The target is Cyclopropane-fatty-acyl-phospholipid, from Alphaproteobacteria.

Target sequence: MLSAARERGIELLDPAIERIASGQLNRFNTIVAFDVFEHFSISEILNRLEAAAKMLKPGGHLLLRFPNGQSPFGLQAQHGDPTHKSALSRSIFEQLIQGMPFTIVRYRAAHAICGGGIAKNIVRGLRARIRDAISRALNAIYATDIPWDPVVVLVLRRDE

Starting minibinder sequence: ERPPPMTVDADGNLVVEDPAALGMTAEDVEALKAFFKERRERVLAQPGARVVAEYELPPDPAGRPRRFALYFEGRPQ

Here is the predicted structure of the unmutated complex.
Amino acid sequence: MLSAARERGIELLDPAIERIASGQLNRFNTIVAFDVFEHFSISEILNRLEAAAKMLKPGGHLLLRFPNGQSPFGLQAQHGDPTHKSALSRSIFEQLIQGMPFTIVRYRAAHAICGGGIAKNIVRGLRARIRDAISRALNAIYATDIPWDPVVVLVLRRDE
Amino acid sequence: ERPPPMTVDADGNLVVEDPAALGMTAEDVEALKAFFKERRERVLAQPGARVVAEYELPPDPAGRPRRFALYFEGRPQ
Repeated sequence: MLSAARERGIELLDPAIERIASGQLNRFNTIVAFDVFEHFSISEILNRLEAAAKMLKPGGHLLLRFPNGQSPFGLQAQHGDPTHKSALSRSIFEQLIQGMPFTIVRYRAAHAICGGGIAKNIVRGLRARIRDAISRALNAIYATDIPWDPVVVLVLRRDE
Repeated sequence: ERPPPMTVDADGNLVVEDPAALGMTAEDVEALKAFFKERRERVLAQPGARVVAEYELPPDPAGRPRRFALYFEGRPQ
């Protein structure tokens, strides 16, 4: 009784989700994995996507954050860490989720405004507007419609 | 262009973009942010560790439980 109650908001040390998903079916509204999936091979990502699909309730969300593999501005974030195995992008995930109950609902930059002083957030806001203008120009030049930001958040919805 | 429902800020802290859409109070948001930060720091101290941390919010108005899983993996040694 007591140990089960204590496990509701606690960690499960060193369980691979690909092994435990069958015991956690339709349990979560949201799964958040920031800065995690770029450390896996493609086959390991596939196993974890399948696990997440089982663990999420229908209509639930999987939120991922990783270096933007669609942009050269993501190169430092991706390759500056020797533990990164996979360069990830919207188009790779579009292929990986085929046959899985996922829909991509968002692929865009992390939030520019953060905690801290008003002056810091004014500067960050100005920088974000400049980056947006550069991204619009690049998309016009190369006839693309992608985010150019160095780090992105991908949101997947678990289908009904 | 709407931001995602959750993201990180430039300092690496969890940001909940629209708490009301998720049925979260400001207290719920701060508790989740603190939980995420604490668990991330613990995982970064344990190379090679894999952690799935479950966080449960108070039920929504319909009485349904709201559960979040925070999936972390520590860096290889």

Nothing here was measured; every structure and every effect on binding is a prediction.

## Candidate 1

The binder's first substitutions were F to I at position 36 and E to F at position 56. In the starting design, the initial reference, helix residue F36 lay against target F34, and strand residue E56 formed a salt bridge with target R8. Predicted affinity fell sharply. No reliable complex emerged, and either substitution could have been responsible.

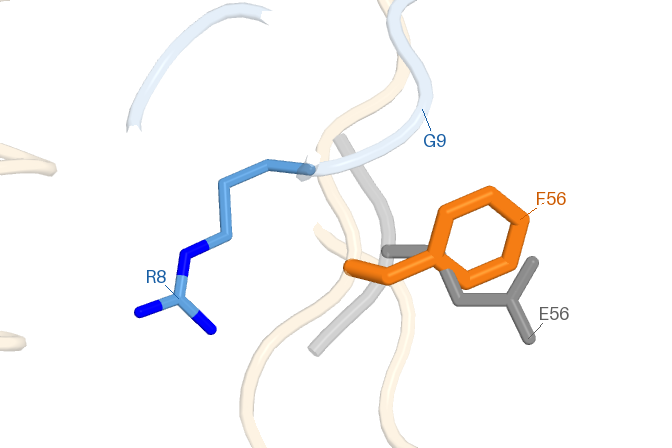
E to F at position 56, with the old side chain gray, the new one orange, and target R8 and G9 blue. In every panel, a dashed line is a polar contact in that particular model; the text counts only contacts that most of the models share.

## Candidate 2

D to Y at position 9 came with E to D at position 54. Binder D9 had touched target C114, while E54 had paired with target R27 and rested on F28. The candidate was predicted to bind far more weakly. Its placement was uncertain, leaving the cause open.

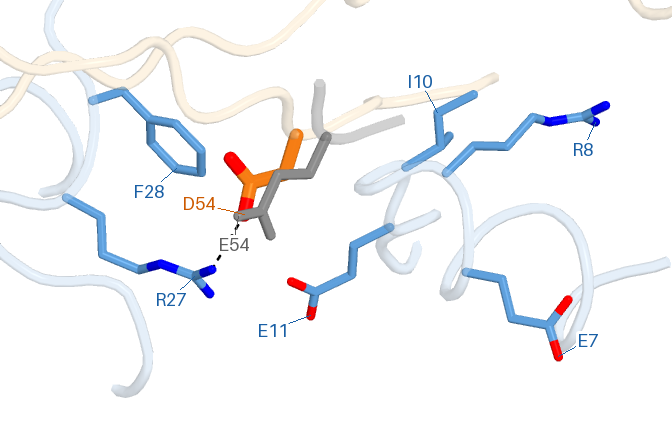
E to D at position 54, near target E11, R27 and F28.

## Candidate 3

This candidate combined E to Q at position 1, which had grazed target R108, with V to I at position 8, which had sat against target F34 and R65. The pair was expected to hurt binding badly. New contacts could not be established, though the larger isoleucine may have crowded its site.

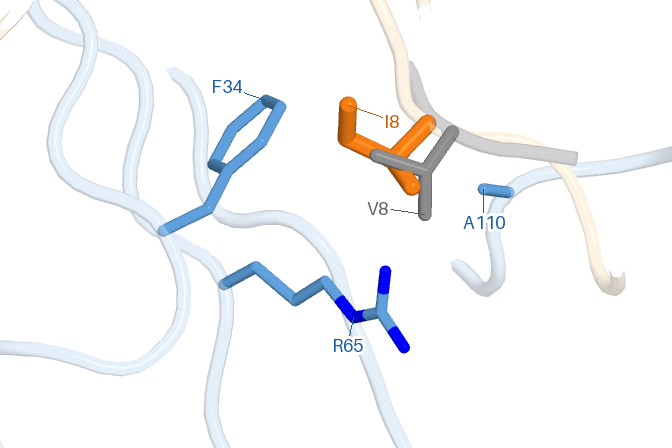
V to I at position 8, beside target F34, R65 and A110.

## Candidate 4

Next came T to G at position 7 and R to H at position 42. Binder T7 had brushed target F34, A110 and V153; R42 had no consistent partner. Predicted affinity fell. The complex was unresolved, but flexible glycine might have loosened the binder's first strand.

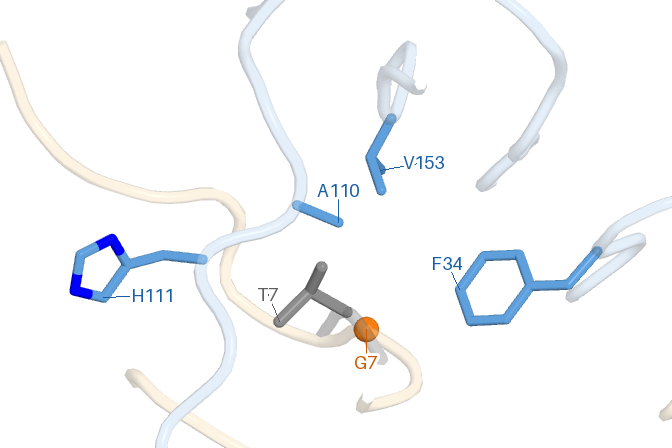
T to G at position 7, near target F34, A110 and V153.

## Candidate 5

E to D at position 56 shortened the partner of target R8. Y to D at position 71 replaced a fourth-strand residue that touched target I17, A33, V36, F37 and F40 and hydrogen-bonded to V32 and R48. Together they were predicted to diminish binding greatly. No dependable structure resulted, but placing a charge against that nonpolar patch was plausibly costly.

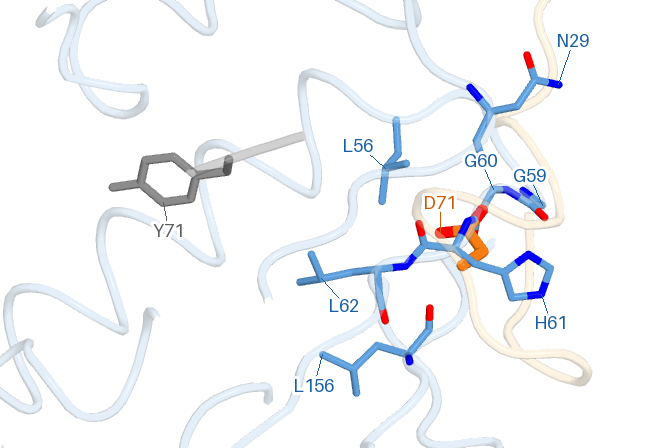
Y to D at position 71, overlaid on the reference pose, with target N29, L56, H61 and L62.

## Candidate 6

E to D at position 56 returned, now with R to H at position 75. The old residues had formed salt bridges with target R8 and D81, respectively. Much weaker binding was predicted. The shorter side chains may have broken both pairs, although the pose was too uncertain to tell.

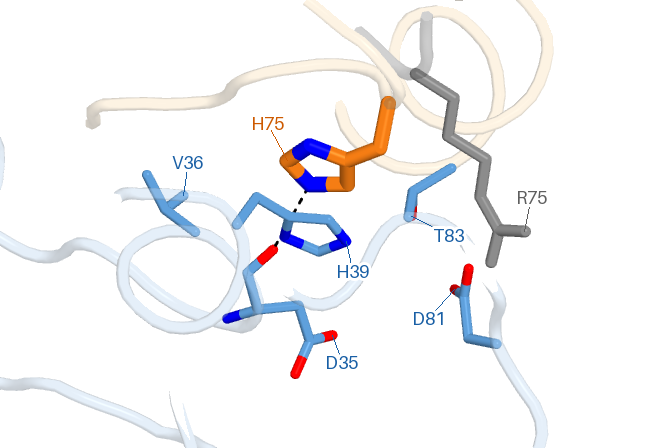
R to H at position 75, near target D81 and T83.

## Candidate 7

E to V at position 54 was paired with R to K at position 66. Binder E54, on the third strand, had contacted target R27 and F28, while R66 skimmed target N29. Predicted affinity rose sharply, and this candidate became the reference.

V54 gave up the salt bridge to target R27 but nestled against E11, L13 and F28, with a backbone hydrogen bond to E11. Binder R50 and Y71 also reached target P15. Valine favors strands and suits nonpolar neighbors, so it probably helped the chains align. K66 still only skimmed target N29, though neither substitution was tested alone.

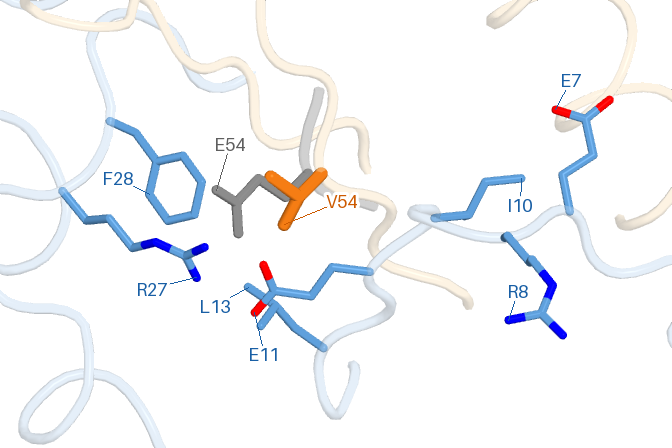
E to V at position 54, among target E11, L13, R27 and F28.

## Candidate 8

P to R at position 4 altered a loop contact with target R106, and V to Y at position 8 a strand contact with target F34 and R65. These were expected to reduce affinity severely. No trustworthy pose was found. Charge repulsion at position 4 was one possible cause; crowding at position 8, as suggested for isoleucine, was another.

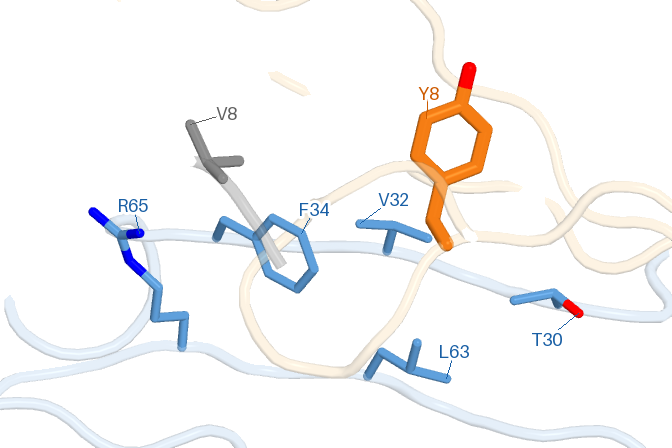
V to Y at position 8, overlaid on the reference pose, with target F34, L63 and R65.

## Candidate 9

R to H at position 42 accompanied R to L at position 67. Binder R42 had touched target L2; R67 had lain along target R27 and F28, pairing its backbone with N29 and T30. Predicted affinity dropped steeply.

The binder shifted, H42 had no regular partner, and L67 lost the backbone bond to target T30. Such losses apparently outweighed any relief from removing a positive charge beside target R27.

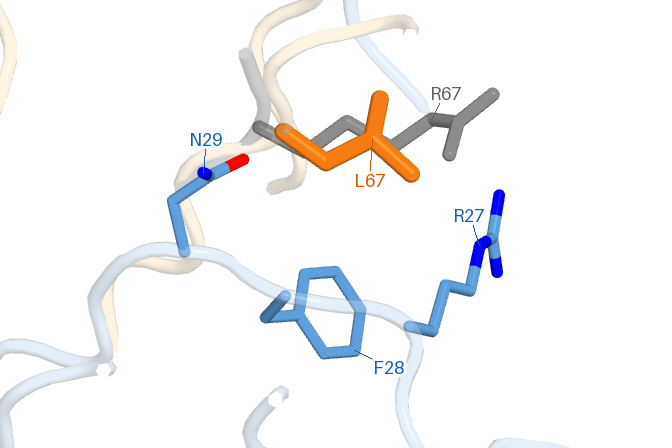
R to L at position 67, beside target R27, F28 and N29.

## Candidate 10

The substitutions were E to K at position 17, F to E at position 35 and F to N at position 36. Binder E17 had grazed target H111 and A112, F35 had rested on target I10, and F36 had brushed target F34. The set was predicted to diminish binding greatly. Its contacts were unclear, but replacing two aromatic helix residues with polar ones may have destabilized the binder.

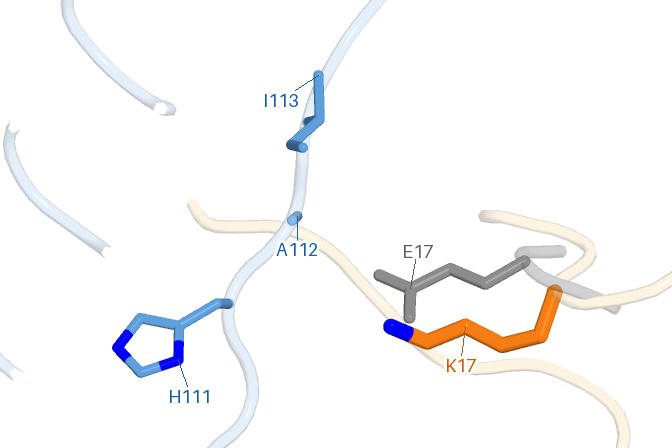
E to K at position 17, overlaid on the reference pose, with target H111, A112 and I113.

## Candidate 11

E to K at position 17 and F to N at position 36 recurred, with K to I at position 66. All three old residues had made only glancing contacts, K66 with target N29. Predicted affinity fell far below the reference. No clear pose emerged, and keeping binder F35 was evidently not enough.

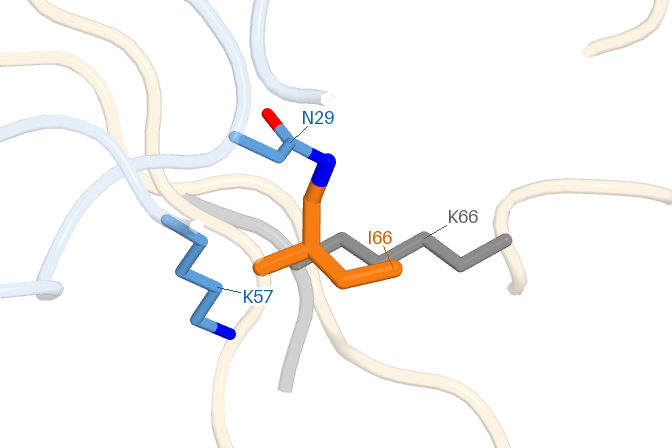
K to I at position 66, near target N29 and K57.

## Candidate 12

This candidate carried R to Q at position 39, V to Y at position 52 and L to F at position 70. Binder R39 had touched target I10, V52 target L13 and P15, and L70 target V32. It was predicted to bind more tightly and became the reference.

Those contacts survived, and Y52 extended to target I17. Elsewhere, binder D18 gained a salt bridge with target R106. The aromatic rings probably covered the nonpolar surface better, though the credit could not be divided.

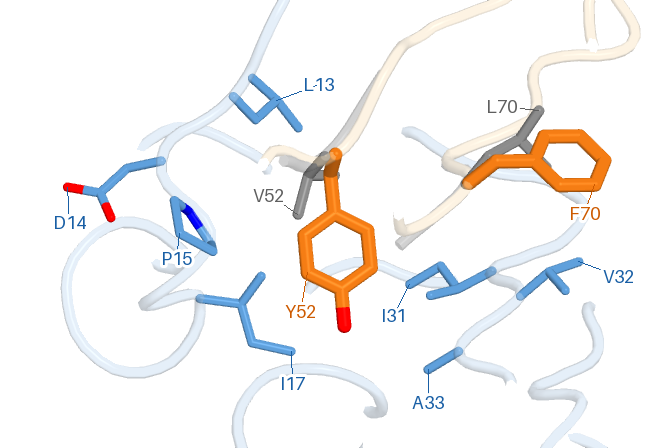
V to Y at position 52 and L to F at position 70, with target L13, P15, I17 and V32.

## Candidate 13

E to Q at position 17 joined L to E at position 57 and F to I at position 68. Binder E17 had hydrogen-bonded to the backbone of target I113, L57 had no lasting partner, and F68 had covered target T30. The combination was expected to hurt binding severely. Without a credible pose, contacts offered no explanation.

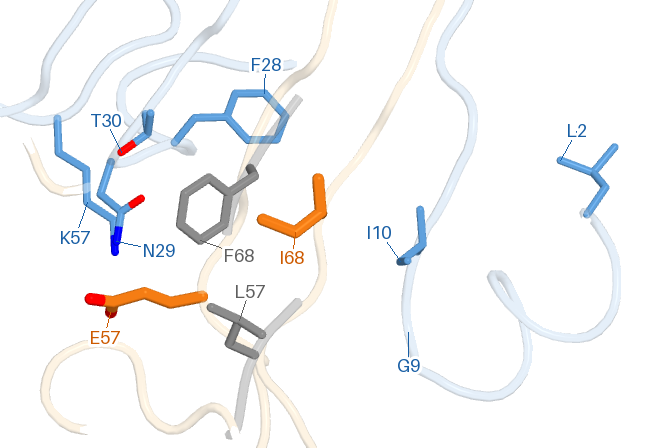
F to I at position 68 and L to E at position 57, with target I10, F28 and T30.

## Candidate 14

V to M at position 15 came with V to N at position 54. Binder V15 had sat against target A112, and V54 against target E11, L13 and F28. The candidate was predicted to bind much more weakly.

M15 merely grazed target I113, while N54 added a hydrogen bond to target E11 but lost L13. The original glutamate had also missed target L13, suggesting that nonpolar packing mattered more here than an extra polar bond, although M15 may have contributed.

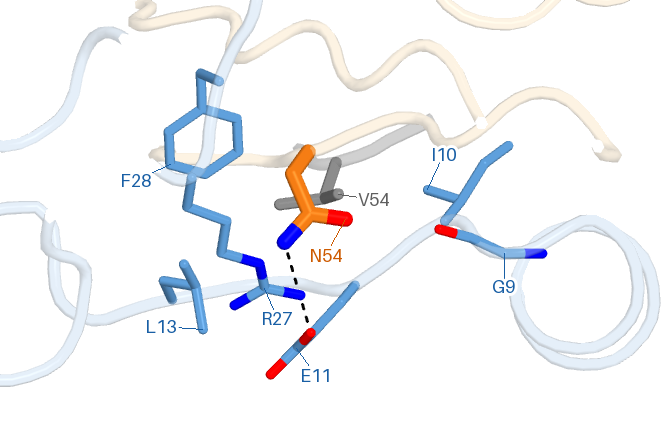
V to N at position 54, beside target E11, L13 and F28.

## Candidate 15

E to Q at position 17 and R to L at position 67 were combined with F to L at position 70. Their old partners were target I113, the stretch from R27 to T30, and V32, respectively. Predicted affinity plunged. The complex was poorly defined, but L67 had also appeared in candidate 9, making it a suspect.

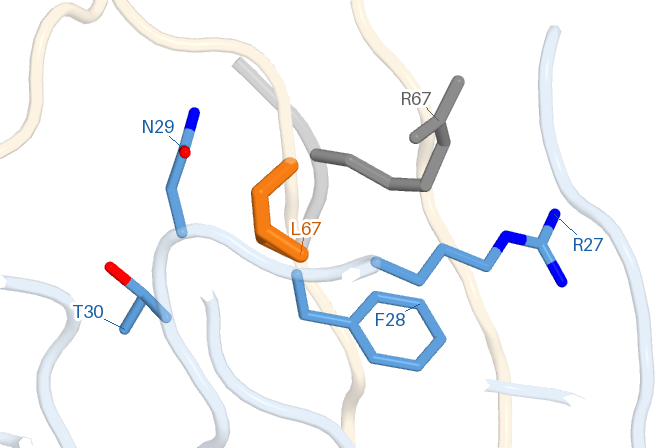
R to L at position 67, along target R27, F28, N29 and T30.

## Candidate 16

One binder loop received A to P at position 21 and L to F at position 22. A21 had skimmed target H61 and R106, and L22 had touched target H61 and L63. Predicted affinity was essentially unchanged, so the reference stayed. F22 additionally reached target T30, while binder T7 lost its hydrogen bond to target A110, perhaps cancelling the gain.

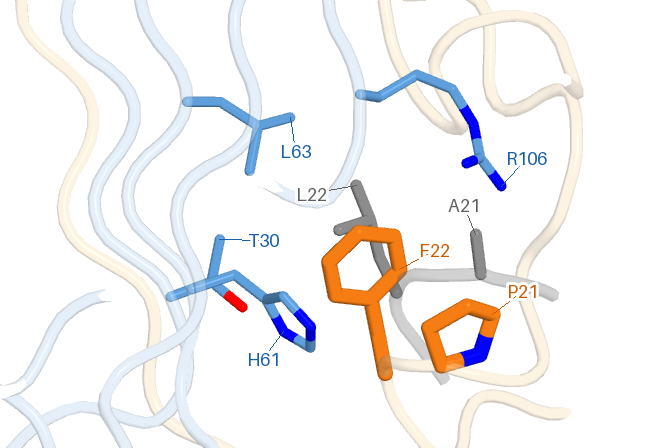
A to P at position 21 and L to F at position 22, with target T30, H61, L63 and R106.

## Candidate 17

The binder's N-terminal loop took E to W at position 1 and P to L at position 5. E1 had formed a salt bridge with target R108, and P5 had rested on target L63 and V155. The pair was expected to enhance affinity and was carried into the reference.

W1 lay against target H111 and I113, hydrogen-bonding to H111. L5 kept proline's partners and added target H61 and R106, while binder R2 settled against target R108. Broader packing from either or both substitutions likely repaid the lost salt bridge.

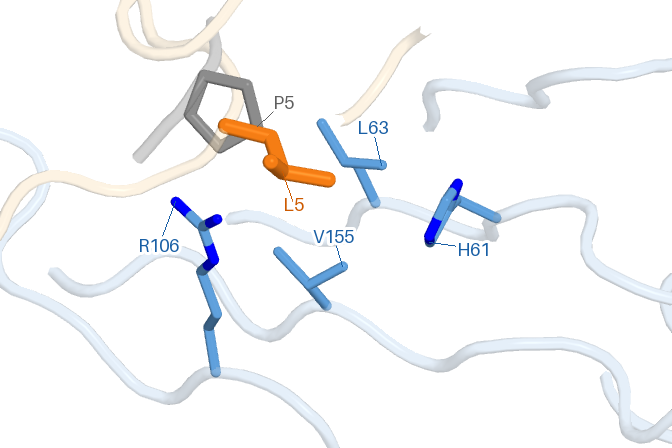
P to L at position 5, among target H61, L63, R106 and V155.

## Candidate 18

T to S at position 7 accompanied R to P at position 42 and Y to P at position 52. Binder T7 had engaged target A110 and A112, R42 had no stable contact, and Y52 had spanned target L13, P15, I17 and A33. Predicted affinity fell heavily.

S7 lost the hydrogen bond to target A110, and P52 retained only target L13. The prolines may also have strained the binder's helix and third strand.

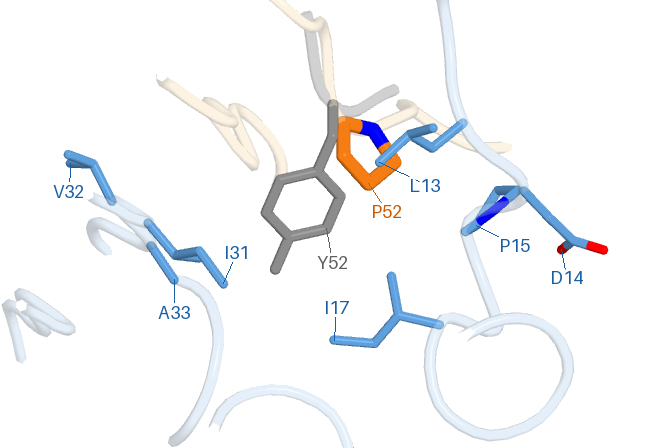
Y to P at position 52, near target L13, P15, I17 and A33.

## What the predictions favor

The best design was candidate 17, predicted to bind far more tightly than the start: WRPPLMTVDADGNLVVEDPAALGMTAEDVEALKAFFKEQRERVLAQPGARVYAVYELPPDPAGRPKRFAFYFEGRPQ

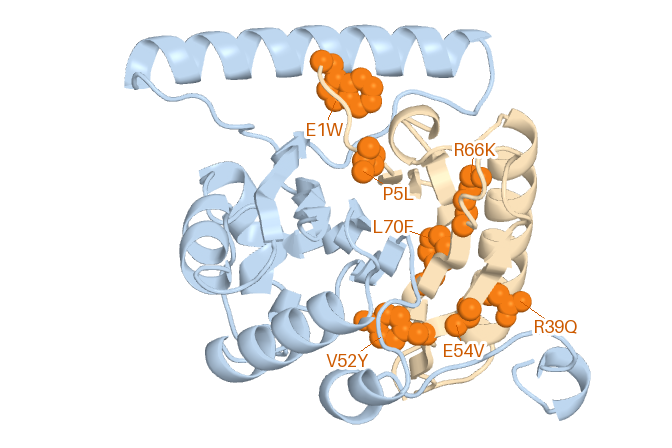
The final complex, with the target pale blue, the binder pale orange, and side chains that differ from the start as orange spheres.

The predictions favor backbone pairing supported by nonpolar side chains. Binder positions 52 and 54 pair with target L13 and E11, and appear to suit an aromatic ring and valine, respectively. Binder R67, A69 and Y71 pair along target N29 to V32, with F68 and F70 adding aromatic cover. Arginine at 67 seems worth keeping despite nearby positive charges.

Near the binder's N-terminus, the favored combination is bulky W1 and L5, hydrogen-bonding T7 and compact V8, with acidic D18 meeting target R106.

The predictions discourage polar residues at binder position 54, acid at 71, larger side chains at 8, loss of F36, and proline or glycine within helix or strands. Because substitutions always came in groups, each single-position preference remains an inference.